Researcher: The target is Immunity protein Imm5 domain-containing protein, from Bacillota. The binder is a nanobody, and numbering simply runs in sequence along each chain.

Target sequence: MITKCKERHRMQSLPAELSNILNLAYEAMIAHPQHDLNLGYRRLIYEQLDPGTDIPPQKERDGLKRRVNLAILAAEKVLPFWEKVYPGNGLPQRCLQLARQVLHGQVDDNEAWKQRDLLWAKLVEMGNEDRENQAVQGAGFSAVQVLTAVLRDERFDPGQIDLNLTDADINPDEMDSAFFAAAAYADGAVWDDASDSGKRREFWEWWLKEAAPMVWGTLQNMTS

Starting nanobody, the first parent sequence: QVQLQESGGGLVQAGGSLRLSCAASGSIFSIEQMGWYRQAPGKEREFVAGINSPGFRIYADSVKGRFTISRDNDTVYLQMNSLKPEDTAVYYCAAIVWPRGGWLGMRMYWGQGTQVTVSS

A model of the two together, with the target as the first chain:
């Protein structure tokens, strides 16, 4: 009885800096006219998923595992939109499987990059024929970008991150899984007039209050 | 809006070399991938080589070690060495381009193709 309560409480225990940044990002998202979460805030959160500089070197991949797991949660959140339209097409699940295999050293980077580029090209080709189904296409791109995240894992100096940086300021291949998932959930990106900003708020609230805390707690339990 | 222009095809003897090039032009914000596909008579179009935005290069197993892809800005090249008769095909340039807009503005574009014929 007491052990189960303590285990649930421990899964919600976050480092103070991560907790503070999640609260800051939440307030910024709520204040945003379209309820978007700027790329700068997401980059800062990703960097705070690393263990600290005083953590043993054998845990250096924990940050990558947490960032990839957070990307997986985002892609999985919107997978039902894909499955409703393409119930026999396993493209997103293939992307997630490859990402896990790469993360665990089971597929070499060259083969994974080849598969990632072919899957990306397939998604773009499918989108040429069905441009009006943004939820489905966003779900597909979100899943491919999980694989990109494990292969690229671009890192940023937290002291240099511009919190005003948006997804419109970067190249499309730099957009993360969460961007595409939020756009799928809102039926459009933040710059699309027809997108649903109420749904975008729901997605970012879940991402900030549930998904990000979960990947911290889950990895802590698995690695101990 | 975006055009791909291939050049460099032709007739060559087995063991020879050719260099294909493809220039992308038009309303381009960014190019996520460029690559080459080929189609022999009576066969399905197949992937040959690709290069993505970070510069990672991929090759079909059938051309590894003989073909080299490279990119300079909006132009992609395919250096084809040690050519074999089975390399005979129409070679198509392909590019995935973000012309700016919502995420659904990204499109795949194709060139008209260039014939490569390898005689024995």
């Amino acid at each position: 009885m007491i052990t189960k309560c303590k285990e649930r409480h421990r899964m919600q225990s976050l480092p103070a800096e991560l907790s503070n940044i999640l609260n800051l990002a939440y307030e910024a998202m709520i204040a945003h006219p379209q309820h978007d979460l700027n790329l700068g805030y997401r980059r800062l959160i990703y960097e705070q998923l690393d263990p600290g500089t005083d953590i043993p070197p054998q845990k250096e991949r924990d940050g990558l595992k947490r960032r990839v797991n957070l990307a997986i949660l985002a892609a999985e959140k919107v997978l039902p939109f894909w499955e409703k339209v393409y119930p026999g097409n396993g493209l997103p699940q293939r992307c997630l499987q490859l990402a896990r295999q790469v993360l665990h050293g089971q597929v070499d980077d060259n083969e994974a990059w080849k598969q990632r580029d072919l899957l990306w090209a397939k998604l773009v080709e499918m989108g040429n024929e069905d441009r009006e189904n943004q939820a489905v296409q966003g779900a597909g791109f979100s899943a491919v970008q999980v694989l990109t995240a494990v292969l690229r894992d671009e890192r940023f100096d937290p002291g240099q991150i511009d919190l005003n940086l948006t997804d419109a300021d970067i190249n499309p291949d730099e957009m993360d899984s969460a961007f595409f998932a939020a756009a799928a959930y809102a039926d459009g990106a933040v710059w699309d007039d027809a997108s649903d900003s109420g749904k975008r708020r729901e997605f970012w609230e879940w991402w900030l209050k549930e998904a990000a805390p979960m990947v911290w707690g889950t990895l802590q339990n698995m690695t101990s | 809006q975006v055009q791909l222009q291939e050049s460099g095809g032709g007739l060559v003897q087995a063991g020879g070399s050719l260099r294909l090039s493809c220039a992308a032009s038009g309303s381009i914000f960014s190019i996520e991938q460029m690559g080459w596909y080929r189609q022999a008579p009576g066969k399905e179009r197949e992937f040959v080589a690709g290069i993505n935005s970070p510069g990672f290069r991929i090759y079909a197993d059938s051309v590894k070690g003989r073909f080299t892809i490279s990119r300079d800005n909006d132009t992609v090249y395919l250096q084809m060495n040690s050519l074999k008769p089975e390399d005979t095909a129409v070679y198509y340039c392909a590019a995935i381009v973000w012309p700016r807009g919502g995420w659904l503005g990204m499109r795949m574009y194709w060139g008209q193709g260039t014939q490569v014929t390898v005689s024995s």

Modeller: Every structure and every binding outcome discussed here is computed from models; nothing has been measured in a laboratory.

Researcher: The first mutant carries N52R, in CDR2. What does a long, positively charged side chain do there?

Modeller: It is predicted to be beneficial, so R52 is carried forward into the parent sequence. N52 hydrogen-bonds to the target's D117 and packs against it. R52 forms a salt bridge with D117 instead and also lies against the target's W113. There are costs: R52 sits near the like-charged R116 of the target, and three binder contacts disappear, namely F29 on P172, the S53 hydrogen bond to D173, and F56 on N110. The likely reason for the net gain is that arginine offers D117 an opposite charge, where asparagine is neutral.

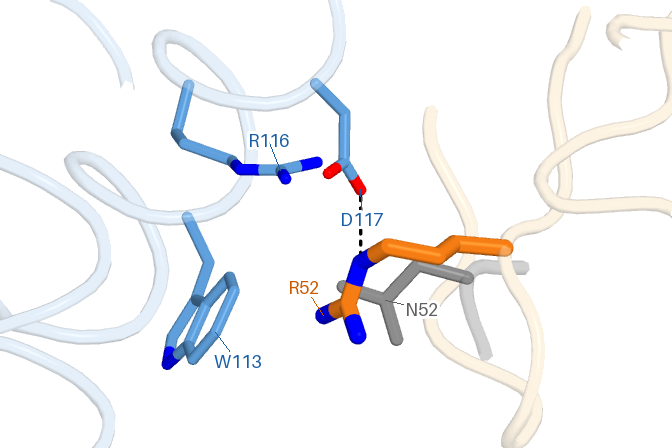
Close-up of N52R with the target's W113, R116 and D117; the old side chain is gray, the new one orange and the target's residues blue. In every panel, a dashed line is a polar contact in that particular model; some don't hold up in repeat predictions, and the text doesn't count them.

Researcher: Next is a double mutant in CDR1, E32T with Q33W. One substitution removes a negative charge and the other brings in a large aromatic ring.

Modeller: Predicted binding is essentially unchanged, and the parent sequence stays as it was. E32 lies close to the target's D173, and both are negative. T32 removes that clash of charges but only grazes D173. Q33 uses its side chain to hydrogen-bond to the backbone of D117 and packs on that residue, whereas W33 makes only slight contact with it. Perhaps the relief at 32 offsets the loss at 33, but the pair cannot show this.

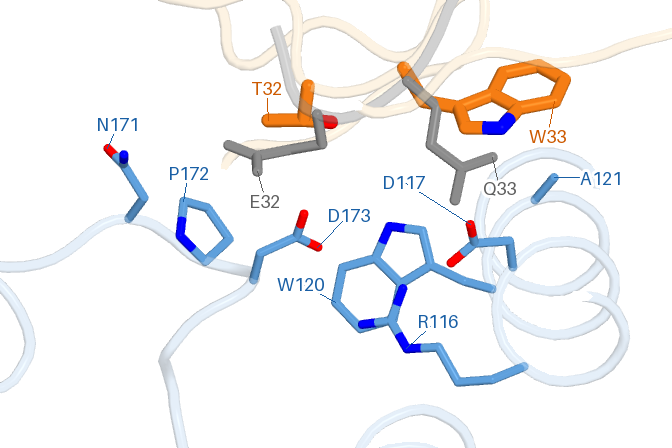
Close-up of E32T and Q33W with the target's R116, D117, W120, A121, N171, P172 and D173.

Researcher: Now CDR3: I96L together with L104F. All four side chains are hydrophobic, so is this a mild change?

Modeller: Not according to the predictions: the mutant is expected to be a much weaker binder, and neither substitution is kept. In the parent sequence, I96 packs on the target's A121 and V124, and L104 packs on Q134. For the mutant, the model finds no placement it can trust, so there are no reliable new contacts to compare. The result does not say which substitution does the harm, and the contacts do not explain it.

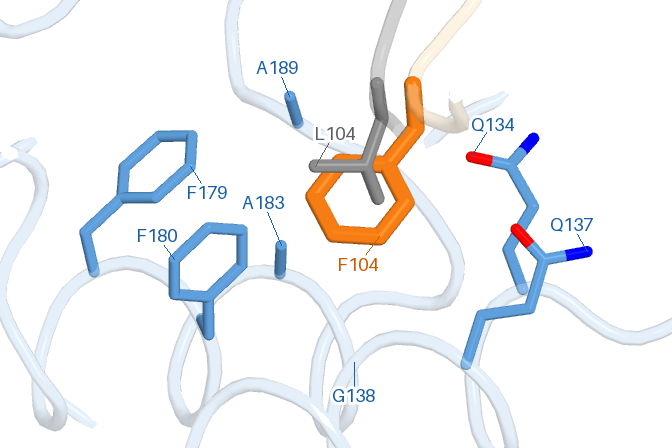
Close-up of L104F with the target's Q134, Q137, G138, F179, F180, A183 and A189.

Researcher: Take W103R by itself, also in CDR3. It swaps a big aromatic side chain for a charged one.

Modeller: This one is predicted to be deleterious, so W103 remains in the parent sequence. The contacts alone would suggest otherwise. W103 just brushes the target's W191, while R103 forms salt bridges with E132 and D192 and packs on Q134 and D192. Elsewhere in the binder, F29 regains P172, W98 reaches F180, and the backbone of L104 hydrogen-bonds to Q134. Nothing in these contacts accounts for the drop.

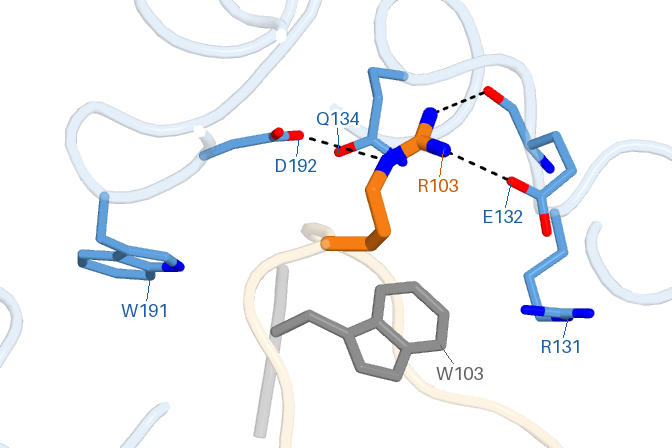
Close-up of W103R with the target's R131, E132, Q134, W191 and D192.

Researcher: The next mutant puts tyrosine at two places: R52Y in CDR2 and W103Y in CDR3.

Modeller: It is expected to hurt badly, and the parent sequence keeps R52 and W103. R52 holds its salt bridge to the target's D117 and packs on W113, while W103 has only a light touch on W191. The mutant gives no dependable pose, so the fate of either tyrosine is unknown. Losing the positive charge opposite D117 is a plausible contributor, though the two changes are not separated.

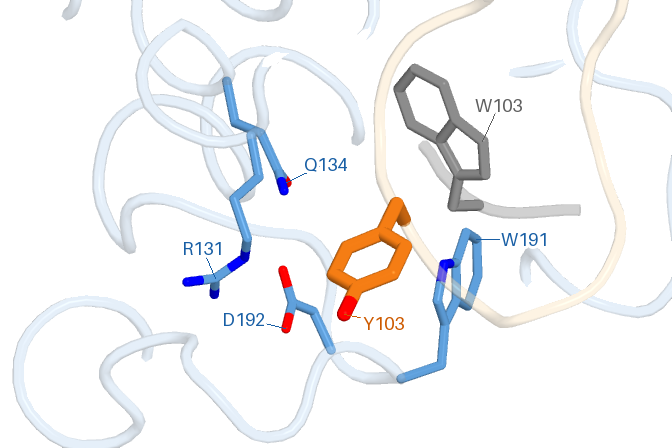
Close-up of W103Y with the target's R131, Q134, W191 and D192.

Researcher: Consider L104M with M106G, two substitutions close together in CDR3. Methionine is long and flexible; glycine has no side chain at all.

Modeller: The pair is predicted to be neutral, and the parent sequence does not change. L104 packs on the target's Q134, while M104 turns up against F180 and A183. M106 packs on W120, V124 and F141, and G106 keeps only a faint contact with V124. The framework residue F47 also loses L118. It may be that the new hydrophobic contacts of M104 make up for what glycine gives away.

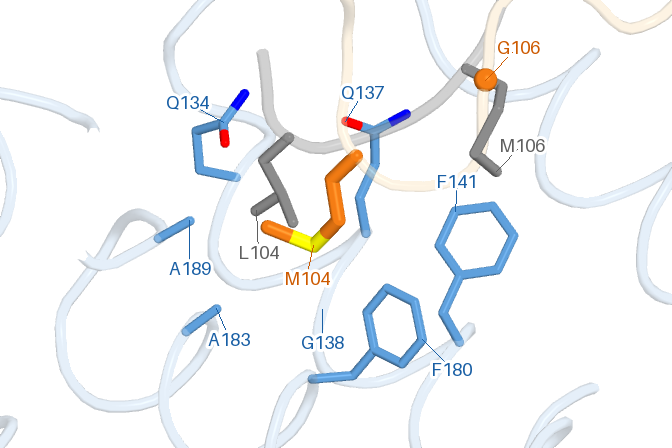
Close-up of L104M and M106G with the target's Q134, Q137, G138, F141, F180, A183 and A189.

Researcher: W98A cuts a large CDR3 side chain down to a single methyl group. How does that fare?

Modeller: Predicted binding is improved, and A98 joins the parent sequence. W98 packs on the target's P172, and A98 still does. The one listed loss is the hydrogen bond from the Q33 side chain to the backbone of D117. So the tryptophan's bulk seems unnecessary for reaching P172, but the contacts do not show where the gain comes from.

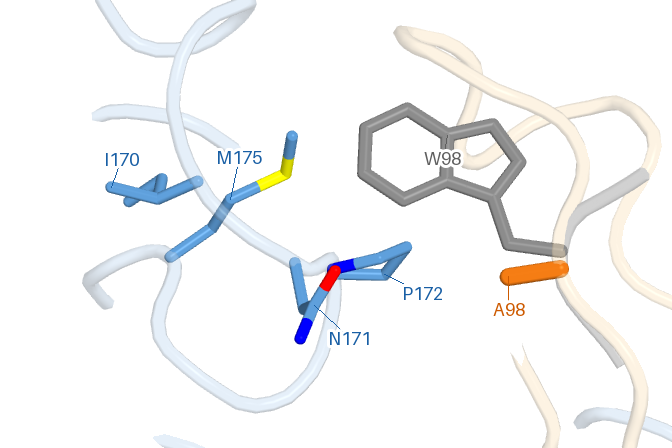
Close-up of W98A with the target's I170, N171, P172 and M175.

Researcher: I96Q and R107Y come next, both in CDR3. One makes a hydrophobic position polar; the other trades a positive charge for an aromatic ring.

Modeller: The combination is predicted to diminish binding strongly, so it is dropped. I96 packs on the target's A121 and V124. Q96 keeps V124 and gains a hydrogen bond to W120, but loses A121. R107 has only marginal contact with V124, N128 and R131, while Y107 packs on R131. Some contacts even appear: E32 forms a salt bridge with R116 and packs on W120, and Q33 regains its bond to the D117 backbone. Others vanish: F47 on L118, and W103 on G138 and F179. A polar side chain in a largely hydrophobic spot is a reasonable suspect, but R107Y changes at the same time.

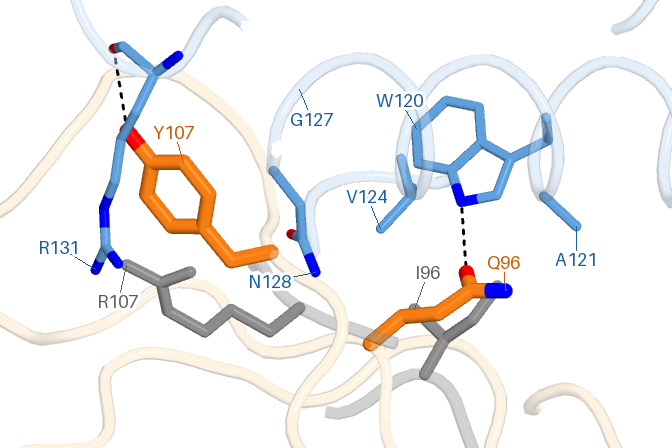
Close-up of I96Q and R107Y with the target's W120, A121, V124, G127, N128 and R131.

Researcher: W103R returns, this time paired with E32R in CDR1, which reverses a charge. The parent sequence now has A98.

Modeller: The pair is predicted to be beneficial, and both arginines are carried forward. E32 sits near the target's D173 with the same negative charge; R32 forms a salt bridge with D173 and packs on it and on N171. W103 gives up broad packing on Q134, Q137, G138, F141, P172, F179 and F180, and R103 merely skims Q134 and W191. Meanwhile L104 gains F179, F180 and A183. Turning a like-charge contact into an opposite-charge one probably helps. Still, W103R alone was predicted to hurt in an earlier parent sequence, so its effect may depend on its surroundings, and the credit cannot be divided.

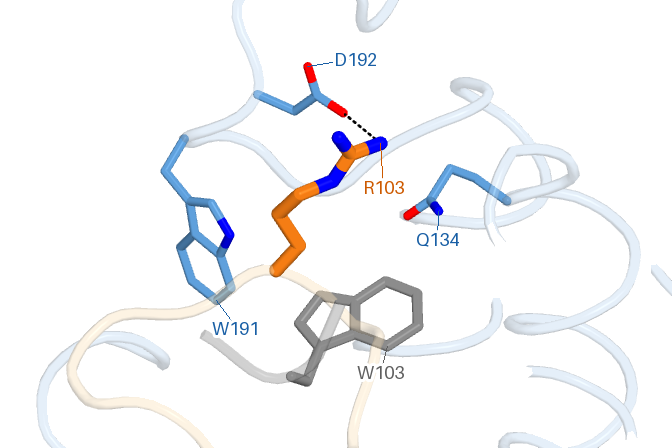
Close-up of W103R with the target's Q134, W191 and D192, the old binder laid onto the new pose.

Researcher: Now R107T alone, in CDR3. R107 lies near a target arginine, so what happens when the charge goes?

Modeller: The mutant is expected to be a weaker binder, and R107 stays. R107 packs on the target's R131 despite their like charges. T107 drops to glancing contact with V124, N128 and R131, although the backbone of L104 gains a hydrogen bond to Q134. The shorter side chain probably offers too little surface, and that seems to matter more than relieving the repulsion.

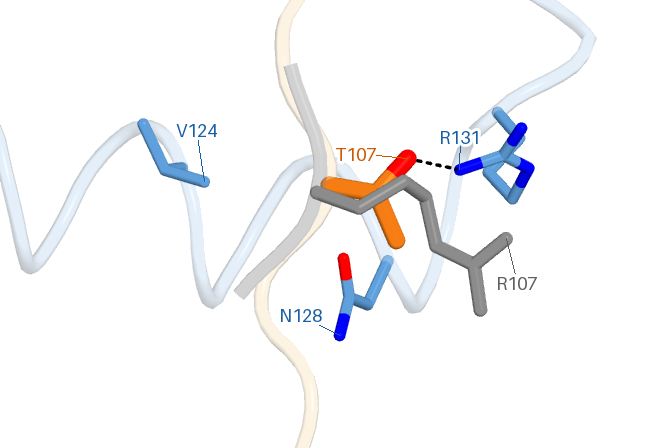
Close-up of R107T with the target's V124, N128 and R131.

Researcher: What if R107T is combined with M106I, its neighbour in CDR3?

Modeller: This mutant is predicted to be strongly deleterious, and the parent sequence is retained. M106 packs on the target's W120, V124 and P172, and R107 on R131. With both replaced, no trustworthy pose emerges. R107T alone is expected to cost less than this, so M106I may add to the damage, but without a pose the contacts cannot say how.

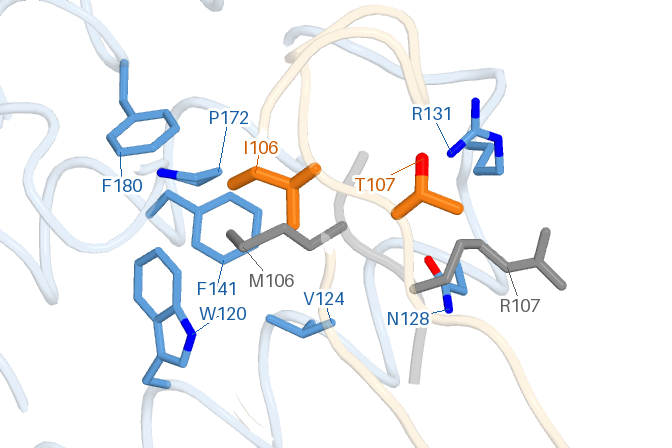
Close-up of M106I and R107T with the target's W120, V124, N128, R131, F141, P172 and F180.

Researcher: The next pair is R32S in CDR1 and R107Y in CDR3, removing two positive charges.

Modeller: Predicted binding is greatly reduced, so both arginines remain. R32 has a salt bridge with the target's D173 and packs on N171 as well; S32 keeps only packing on D173. Y107 still packs on R131, as R107 does. The L104 backbone gains a hydrogen bond to Q134, but two links to K114 are lost: the backbone hydrogen bond of Y59 and the salt bridge of D61. Loss of the charge pairing with D173 likely contributes, with R107Y's share unknown.

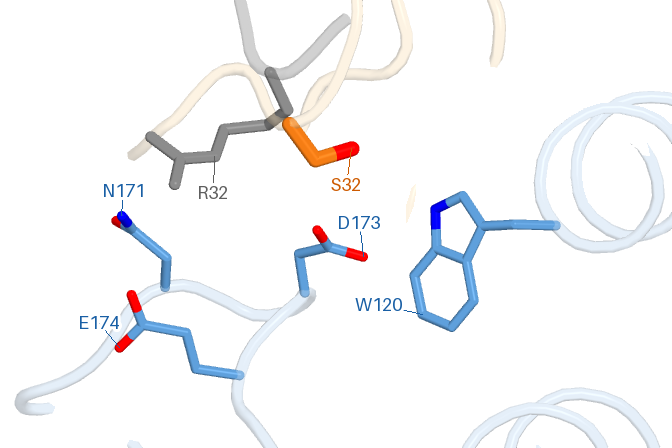
Close-up of R32S with the target's W120, N171, D173 and E174.

Researcher: I58F in CDR2 and M106F in CDR3 each bring in a phenyl ring. What do the two do together?

Modeller: They are predicted to boost binding, and both phenylalanines enter the parent sequence. I58 packs only on the target's K114, whereas F58 covers K114, D117 and L118. M106 touches W120, V124 and P172; F106 keeps those and adds F141 and D173. In addition, I96 gains W120, and R103 packs on Q134 and hydrogen-bonds through its side chain to the backbone of E132. The larger aromatic side chains probably help by covering more of the target, though neither is tested alone.

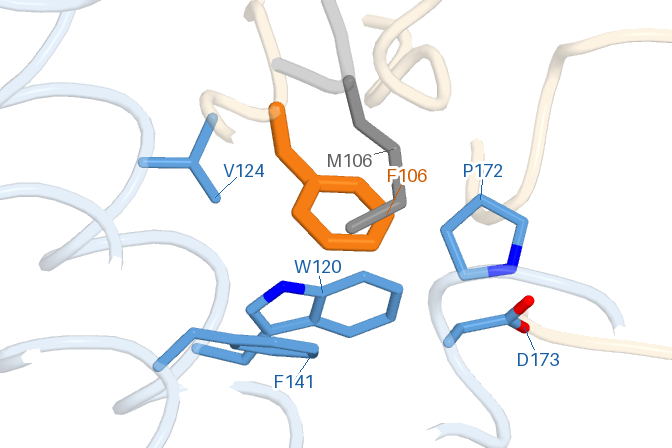
Close-up of M106F with the target's W120, V124, F141, P172 and D173.

Researcher: F56L, in CDR2, replaces an aromatic side chain with a smaller aliphatic one. Is hydrophobicity enough there?

Modeller: Apparently not: the substitution is predicted to be severely deleterious, and F56 stays. F56 packs on the target's W113 and K114, while L56 holds no lasting contact with the target. I96 also loses W120. The flat aromatic ring is probably what suits W113 and K114.

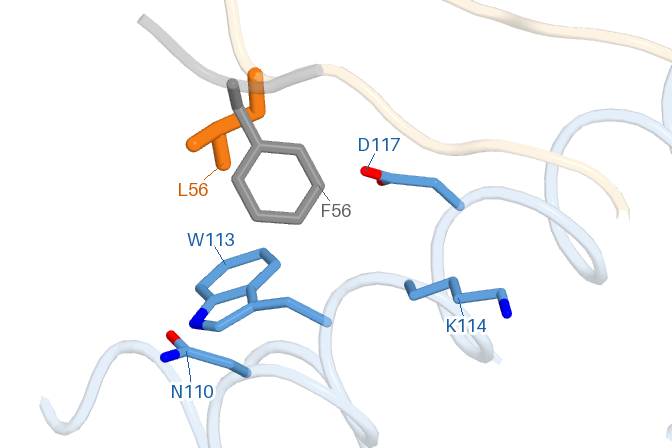
Close-up of F56L with the target's N110, W113, K114 and D117.

Researcher: F58W enlarges the aromatic side chain at 58 in CDR2. Does more bulk bring more?

Modeller: No, it is expected to hurt, and the parent sequence keeps F58. F58 packs on the target's K114, D117 and L118; W58 keeps the first two but loses L118. The bulkier tryptophan probably fits this spot less well.

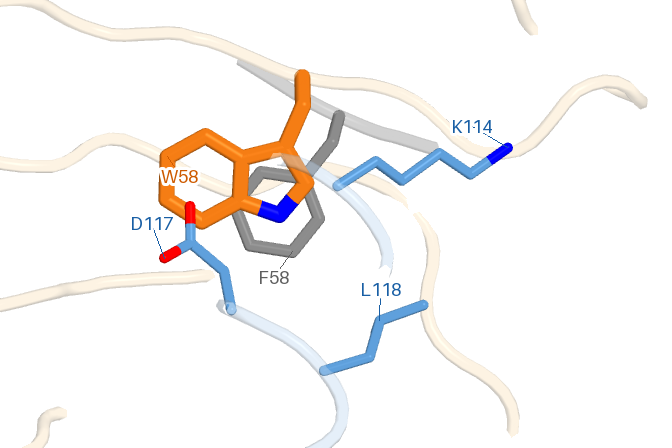
Close-up of F58W with the target's K114, D117 and L118.

Researcher: And F56N, which puts a small polar side chain at the same CDR2 position as F56L?

Modeller: Binding is predicted to fall sharply, and F56 is kept again. The parent sequence has F56 against the target's W113 and K114, but the mutant yields no pose worth trusting. Like leucine, asparagine lacks the aromatic ring, which fits the idea that the ring matters here.

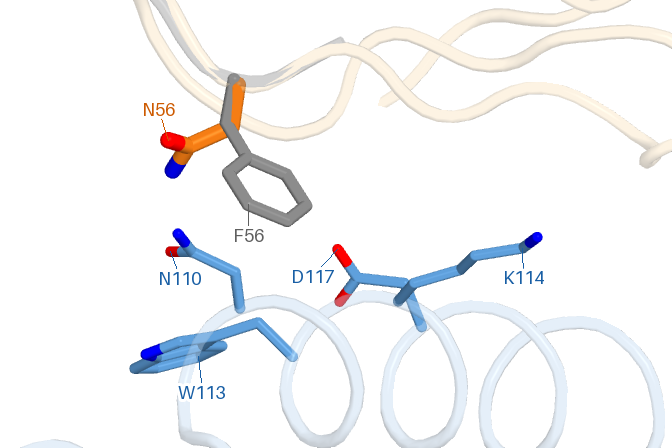
Close-up of F56N with the target's N110, W113, K114 and D117, the variant laid onto the earlier design's pose.

Researcher: Which design ends up as the overall best?

Modeller: The one with E32R, N52R, I58F, W98A, W103R and M106F, expected to be a far stronger binder than the starting nanobody.

Overall best sequence: QVQLQESGGGLVQAGGSLRLSCAASGSIFSIRQMGWYRQAPGKEREFVAGIRSPGFRFYADSVKGRFTISRDNDTVYLQMNSLKPEDTAVYYCAAIVAPRGGRLGFRMYWGQGTQVTVSS

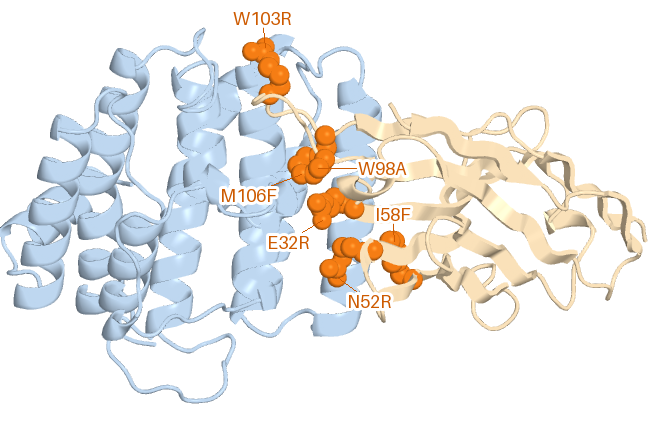
The whole final complex, with the target pale blue, the binder pale orange and the side chains that differ from the start shown as orange spheres.

Researcher: So what does this target want from a binder?

Modeller: The predictions favor positive charge facing its acidic residues: R52 toward D117, and R32 toward D173. R103 bonds with E132 and D192 in the final model, but its value appears to depend on context. Position 56 calls for phenylalanine, since both leucine and asparagine are predicted to fail badly against W113 and K114. Phenylalanine is also favored at 58, where tryptophan looks too large, and at 106, where it meets W120, V124, F141 and P172, although those two gains arrived together.

The predictions also favor keeping I96 on W120, A121 and V124, and L104 near F179, F180 and A183. The evidence there is softer, because each was changed only alongside another residue. R107 is best left alone despite its closeness to R131: threonine is predicted to hurt, and tyrosine appears only in poor pairs. At 98, a small alanine is enough. Above all, avoid negative charge beside D173, loss of the positive charge at 52, and loss of the aromatic ring at 56.